Q: What chemical problem does this site pose for a binder?

A: The target, the SlyX homolog from Gammaproteobacteria, offers a long helical surface where leucines, isoleucines and methionines lie among charged and amide side chains. A binder has to cover that greasy strip while accommodating its polar neighbours. Every structure and outcome here comes from computational prediction, not measurement, and real binding may differ.

Q: The target sequence is: MLQQINELNERIEQLESRLAFQDDTIEILNQALTLQQQDLDKLRHQMSLLINRMKEMVVSQVASQSEETPPPHY

The starting minibinder, 88 residues long, is: LSSLFSSSEIEEILELAANIFSRLKEHRERMPELKRSAKRKAKRARENGEPDIAEKLEKAVEQLDDEPIKEIEEIFEEAMKEFFGDDD

Here is the predicted structure of the unmutated complex.
Amino acid sequence: MLQQINELNERIEQLESRLAFQDDTIEILNQALTLQQQDLDKLRHQMSLLINRMKEMVVSQVASQSEETPPPHY
Amino acid sequence: LSSLFSSSEIEEILELAANIFSRLKEHRERMPELKRSAKRKAKRARENGEPDIAEKLEKAVEQLDDEPIKEIEEIFEEAMKEFFGDDD
Repeated sequence: MLQQINELNERIEQLESRLAFQDDTIEILNQALTLQQQDLDKLRHQMSLLINRMKEMVVSQVASQSEETPPPHY
Repeated sequence: LSSLFSSSEIEEILELAANIFSRLKEHRERMPELKRSAKRKAKRARENGEPDIAEKLEKAVEQLDDEPIKEIEEIFEEAMKEFFGDDD
């Protein structure tokens, strides 16, 4: 009876240790995925801003050819 | 069309794009290690009789796809074709 109880307790501790290890692994992977998604969203936004800057350069050059330059800011 | 843009403005845009592409390359280079690690851990979870954990890891591997990186690259490539590709 004591021997069987000790074997069951050792088995329970093994199972608990394996479950804790697997939960930590999932957490680390989820954090890496979240950080990757956040950085890719940032890069997409930066690319859109870059492209808008390209479009503004074309519009500004056309406008400069047909308009007065703005007065200098004092 | 080349008379519409100064070379320094074009160089600045290309430098900013190169920085973005460099960061995209870093993400692309990290994916195989993360996929390999997640697949190995999912296999162990199934062998240990833990299909719920394995399914979560397999779903995470599906999210490690380079399609979002390709979309960002395509946005720039289309813009470059629009602004510079018609000079031929």

How do they meet?

A: The binder's first and third helices share the target's hydrophobic stretch from Leu40 to Val58, while its second helix lies against target Gln22, Ile26, Leu29 and Leu33. Binder Glu12, Arg23 and Glu71 form salt bridges with target Arg53, Asp39 and Arg44, respectively.

Q: What happens with the binder swaps N48A and L64I?

A: The design is a better predicted binder and becomes the current lead. In helix 1, Asn48 grazes target Arg18 and Gln22, and alanine keeps only the brush with Arg18. Loop residue 64 rests on target Leu33 as either leucine or isoleucine. These small differences don't explain the gain, and neither swap can take the credit alone.

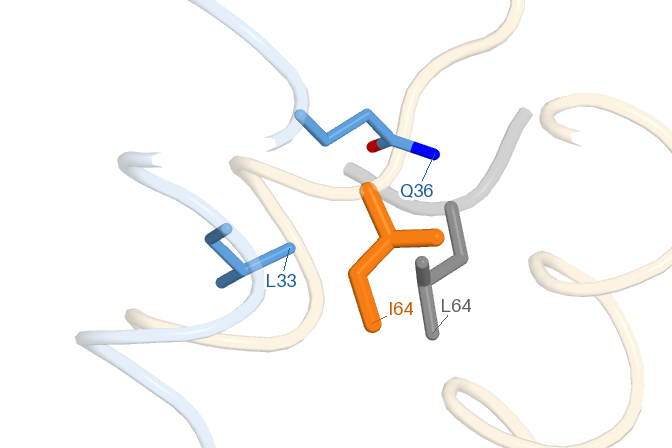
L64I beside target Leu33 and Gln36, with the old side chain gray, the new one orange and target residues blue. In every panel, a dashed line is a polar contact in that particular model; the text counts only contacts that most of the models share.

Q: Building on that, what about E12P and L57F?

A: They are expected to hurt. Proline removes the charge that pairs with target Arg53 and may distort helix 1, while phenylalanine adds bulk where helix 2 meets target Ile26. The design has no reliable placement on the target, so these reasons are inferences.

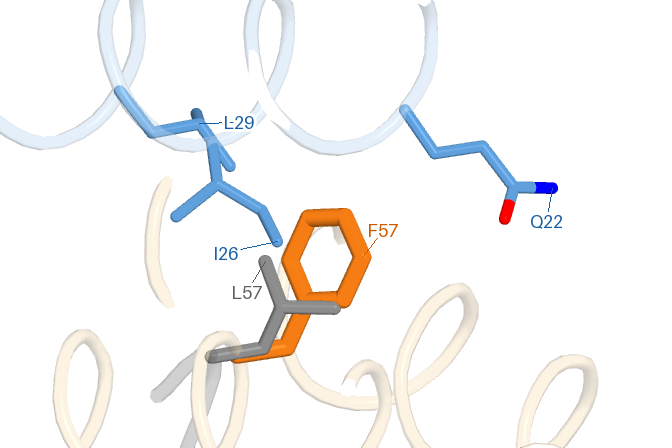
L57F with target Gln22, Ile26 and Leu29.

Q: How do M31L and K56V fare?

A: They give a poorer predicted binder. In the current lead, Met31 of helix 1 skims target Gln36, and Lys56 of helix 2 lies on target Ile26. Valine is shorter than lysine and less suited to a helix, which could matter, but the new contacts are uncertain.

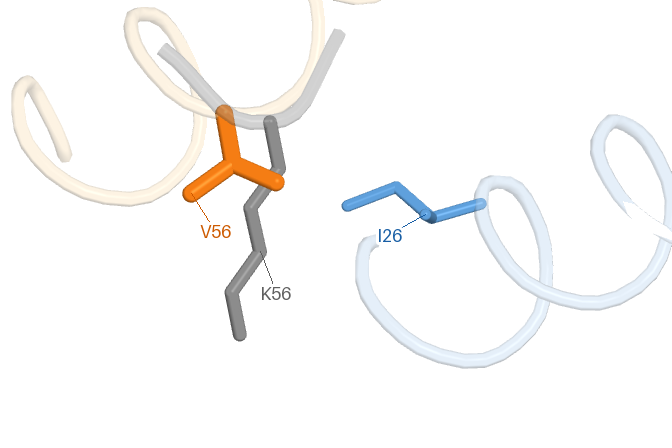
K56V overlaid on the earlier pose, near target Ile26.

Q: And F76V with F83E?

A: That pair is expected to hurt badly. Both rings project from helix 3, Phe76 onto target Met47 and Leu50, and Phe83 onto target Met54, Lys55 and Val58. No dependable pose emerges, but shrinking one and giving the other a charge plausibly uncovers much of the nonpolar strip.

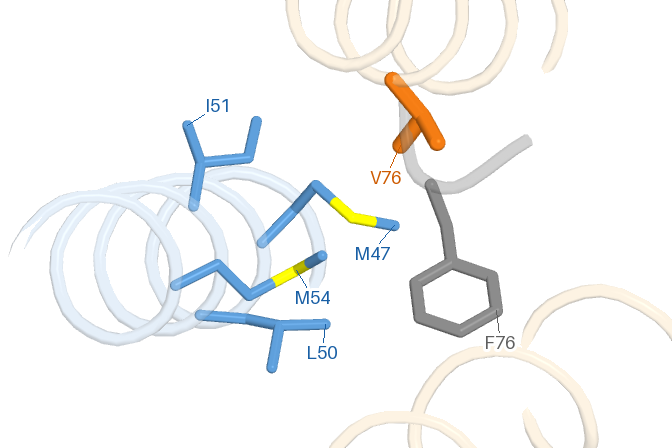
F76V among target Met47, Leu50, Ile51 and Met54.

Q: What comes of F5L and I75Y?

A: The result is a much poorer predicted binder. Phe5, in the binder's opening loop, covers target Met57, and Ile75 of helix 3 meets target Ile51. Leucine may offer too little surface, or tyrosine too much bulk; with the arrangement unresolved, either could be responsible.

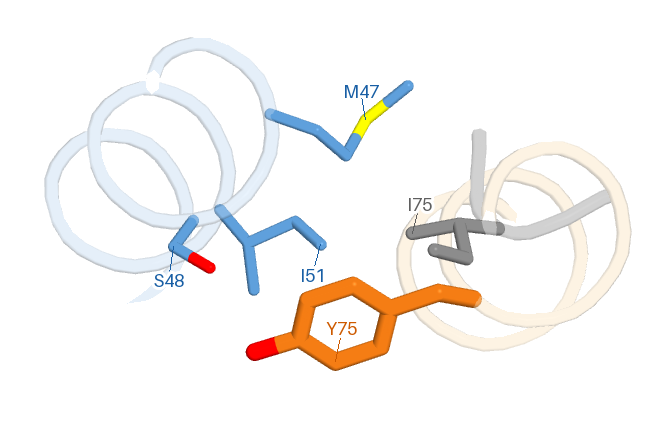
I75Y near target Met47, Ser48 and Ile51.

Q: What does L24V do by itself?

A: It is expected to hurt. Leu24 in helix 1 nestles against target Leu43. Valine's contacts can't be assigned, but it is a carbon shorter and branches next to the backbone, so it probably reaches less well and may weaken the helix.

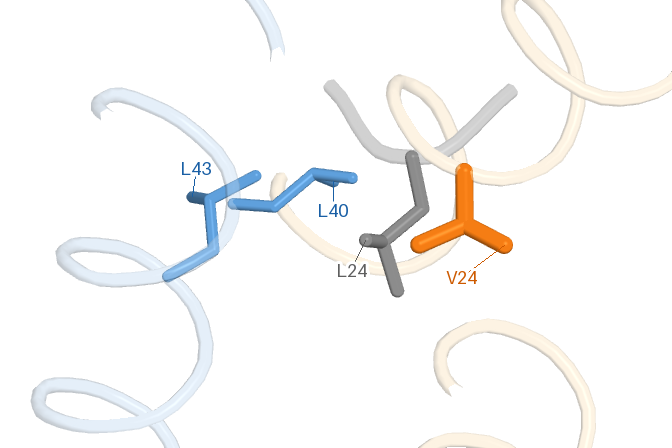
L24V overlaid on the earlier pose, facing target Leu40 and Leu43.

Q: Suppose L16M, R23A, F76Y and F84D come together?

A: The design is a far poorer predicted binder, with no settled position. In the current lead, Leu16 touches target Leu50, Arg23 engages target Asp39 and Leu43, Phe76 covers target Met47 and Leu50, and Phe84 just reaches target Met54. A hydroxyl and a carboxylate beside those greasy residues could be costly, although four simultaneous swaps obscure the cause.

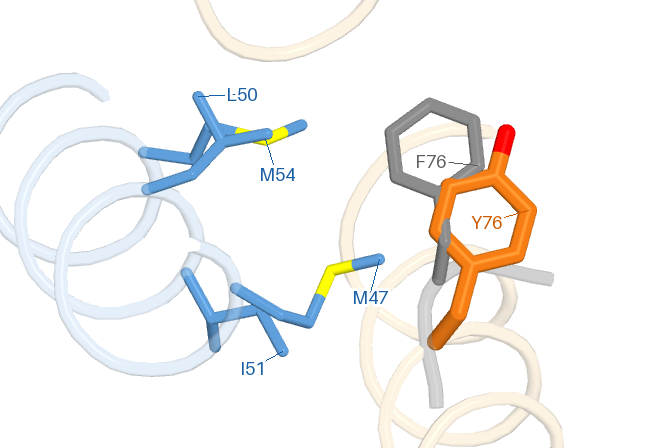
F76Y with target Met47, Leu50, Ile51 and Met54.

Q: What about F21A, H27F, I69Y and I75F?

A: Together they are expected to hurt. Binder Phe21, Ile69 and Ile75 contact target Met47, Leu40 and Ile51, respectively, and binder His27 hydrogen-bonds to target Asp39. Phenylalanine cannot make that bond, alanine gives up a ring, and the two aromatics in helix 3 might crowd their neighbours. The new geometry is too uncertain to choose among these.

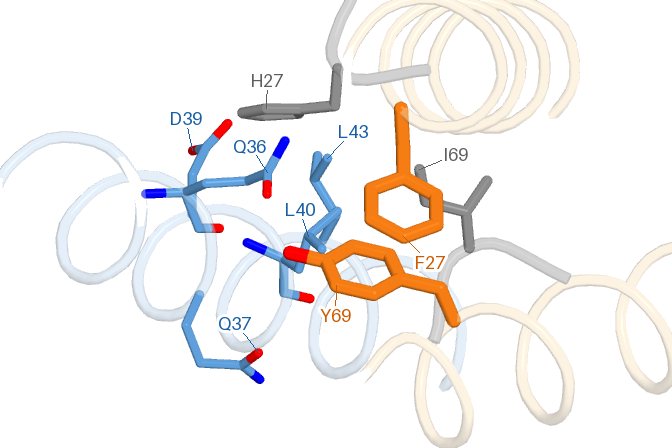
H27F and I69Y overlaid on the earlier pose, by target Gln36, Asp39, Leu40 and Leu43.

Q: And R23L, L24V, I53L and F83L?

A: This is a much poorer predicted binder, and its contacts are unclear. The swaps remove the charge facing target Asp39, reshape the helix 2 side chain on target Gln22 and Ile26, and take away the ring over target Met54 and Val58. L24V, beside target Leu43, is already unfavorable alone, so the others probably add to its cost.

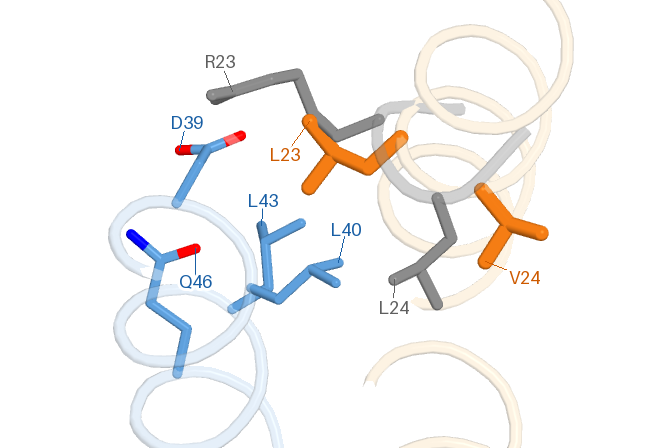
R23L and L24V overlaid on the earlier pose, with target Asp39, Leu40, Leu43 and Gln46.

Q: How does a design with F5Y, A17I, K56Y and Q63S compare?

A: Those swaps are expected to hurt considerably. Binder Phe5 and Lys56 lean on target Met57 and Ile26, while binder Ala17 and Gln63 only graze target Leu50 and Leu33. Three side chains grow, and isoleucine may not fit in alanine's space, but there is no trustworthy pose to confirm it.

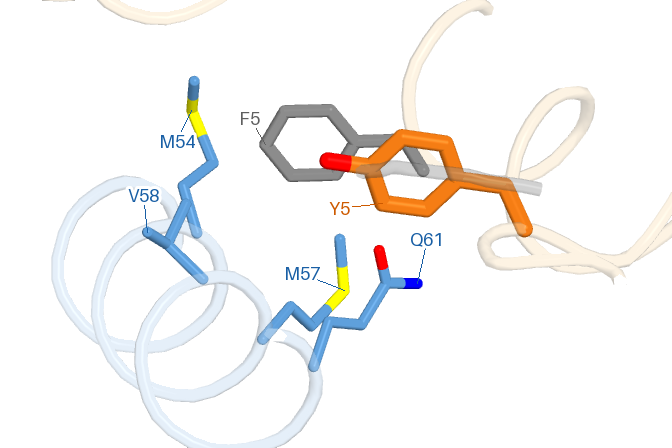
F5Y overlaid on the earlier pose, near target Met54, Met57, Val58 and Gln61.

Q: What follows from E9Y and R23K?

A: They make a poorer predicted binder. In helix 1, Glu9 lies along target Met57 and Arg23 pairs with target Asp39. Lysine keeps the positive charge, and tyrosine could in principle cover a methionine, so the old contacts don't explain the loss, and the new ones are undetermined.

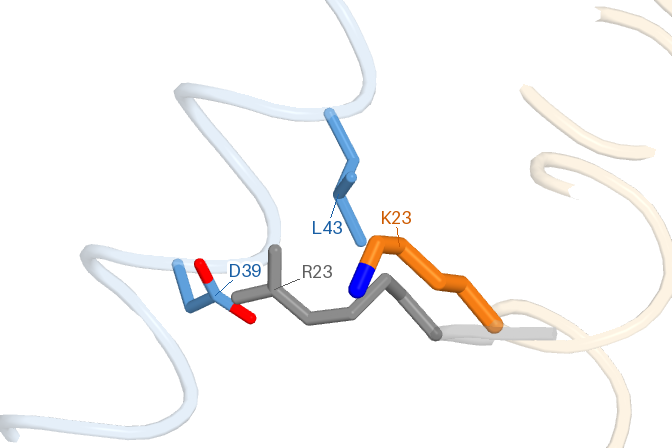
R23K overlaid on the earlier pose, beside target Asp39 and Leu43.

Q: What about L24M with I72R?

A: The pair is expected to hurt a great deal. Binder Leu24 and Ile72 converge on target Leu43 from helices 1 and 3, and Ile72 also touches target Arg44 and Met47. Although its placement is unknown, an arginine there would likely bring charge into a greasy patch, next to another positive side chain.

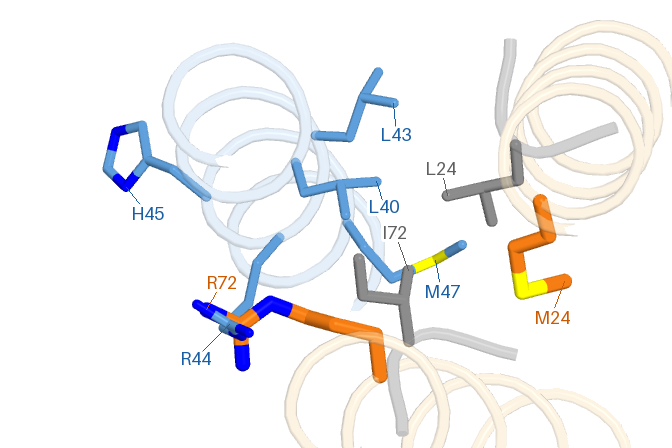
I72R and L24M overlaid on the earlier pose, around target Leu40, Leu43, Arg44 and Met47.

Q: And L24A alone?

A: It yields a far poorer predicted binder, without a clear bound arrangement. Alanine lacks most of the side chain that meets target Leu43. Since it costs more than valine does, leucine's reach and bulk appear to matter here.

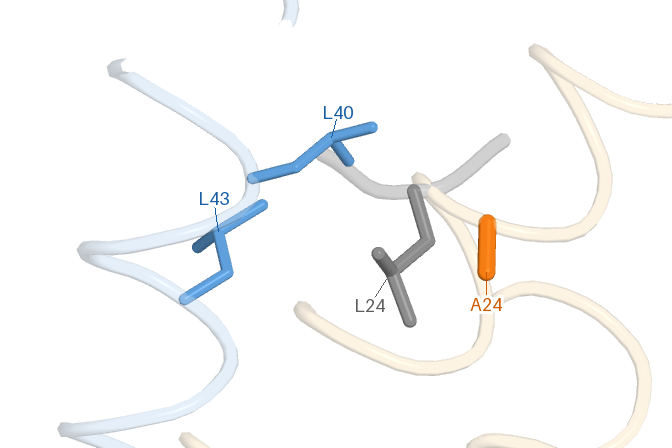
L24A overlaid on the earlier pose, opposite target Leu40 and Leu43.

Q: How do S6L and I72E turn out?

A: They are expected to hurt. Ser6 in the binder's loop has no consistent target partner. Glutamate at 72 could conceivably pair with target Arg44, but no firm pose supports that. Designs with either charge at this position lose, suggesting that isoleucine's nonpolar fit against target Leu43 and Met47 matters, though neither swap comes alone.

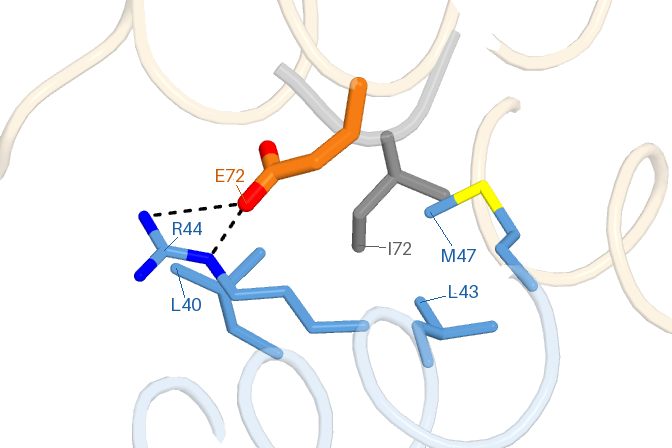
I72E among target Leu40, Leu43, Arg44 and Met47.

Q: What do M31A and P68R do?

A: The design is a much poorer predicted binder. Binder Met31 only brushes target Gln36, and Pro68, early in helix 3, lightly touches target Leu40 and Arg44. Repulsion between the new arginine and target Arg44 is possible, but such faint old contacts explain little, and the new ones can't be read.

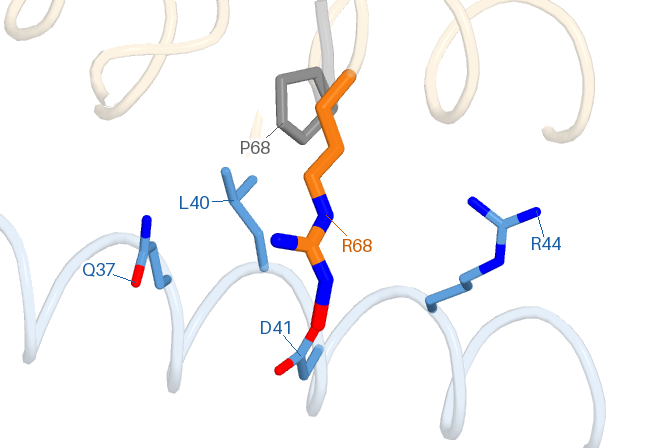
P68R with target Gln37, Leu40, Asp41 and Arg44.

Q: And R23T alone?

A: It is expected to help greatly, and this design becomes the current lead. Threonine gives up arginine's salt bridge to target Asp39 but still meets target Leu43, lies against target Lys42 and hydrogen-bonds to target Gln46. The binder also shifts: its Ile13 gains target Arg53 and its Leu16 gains target Leu49 and Arg53, while its Ile20 leaves target Leu43 and its His27 leaves target Gln36 and Leu40.

A short side chain able to hydrogen-bond may let helix 1 settle more favorably. Alanine, leucine and lysine at this position all come with other swaps, so their designs don't show that only threonine would do.

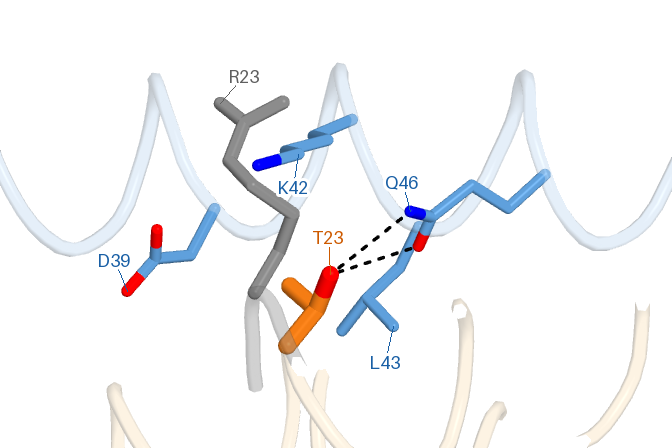
R23T with the old binder overlaid on the new pose, beside target Asp39, Lys42, Leu43 and Gln46.

Q: From there, what about K41L, E50H, P68D and A79Y?

A: They give a better predicted binder, and all four are kept. In helix 1, Lys41 touches target Asp24 and Ile28, whereas leucine touches target Phe21 and Asp24. In the following loop, histidine loses Glu50's salt bridge to target Arg18, stays against Arg18 and Phe21, and adds a hydrogen bond to target Ser17. Binder position 68 rests on target Leu40 before and after, and Tyr79 covers target Ile51 and Met54, which alanine scarcely reaches.

Elsewhere, binder Arg44 gains target Phe21, while binder Ile69 and Ile72 lose target Asp39 and Leu40, respectively. Fuller coverage of nonpolar surface at both ends of the site may explain the gain, but no swap is isolated.

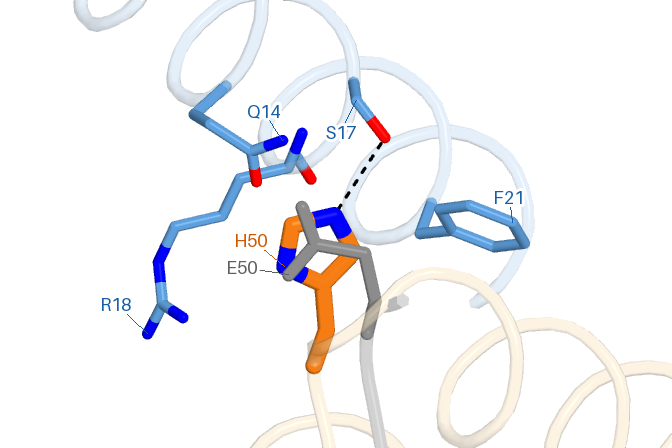
E50H near target Gln14, Ser17, Arg18 and Phe21.

Q: Which design comes out best overall?

A: The one carrying R23T, K41L, N48A, E50H, L64I, P68D and A79Y. It is a far better predicted binder than the start, with a confidently modelled interface.

Its sequence is: LSSLFSSSEIEEILELAANIFSTLKEHRERMPELKRSAKRLAKRAREAGHPDIAEKLEKAVEQIDDEDIKEIEEIFEEYMKEFFGDDD

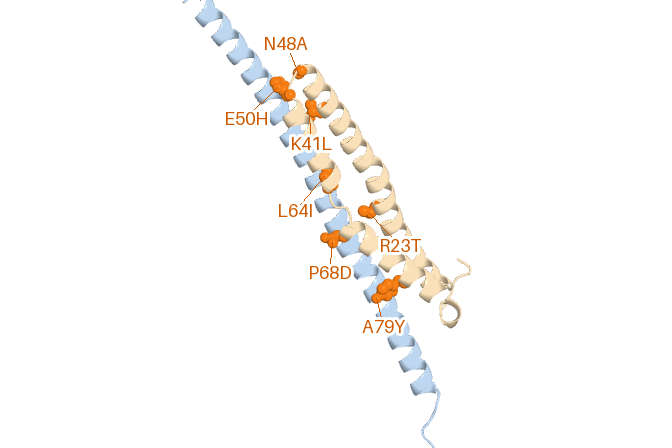
The whole final complex, with the target pale blue, the binder pale orange and side chains that differ from the start as orange spheres.

Q: So what does this target want from a binder?

A: The predictions favor continuous nonpolar cover from target Leu40 to Val58. That means aliphatic side chains at binder positions 13, 16, 20, 69, 72 and 75, a full leucine at 24, and aromatic rings at 5, 76, 79 and 83. At the other end, they favor surrounding target Phe21 with binder Leu41, Ala48, His50 and Ile53.

Along the polar edge, they favor a small hydrogen-bonding threonine at 23 facing target Gln46, with binder His27 and Arg30 meeting target Asp39, binder Glu12 pairing with target Arg53, and binder Asp52 with target Arg18.

They disfavor shortening binder Leu24. Less certainly, because those swaps come in groups, they also disfavor charge at 72 or 83, smaller side chains at 76 or 83, aromatics at 75, and proline at 12. Only the preferences at 23 and 24 rest on single swaps.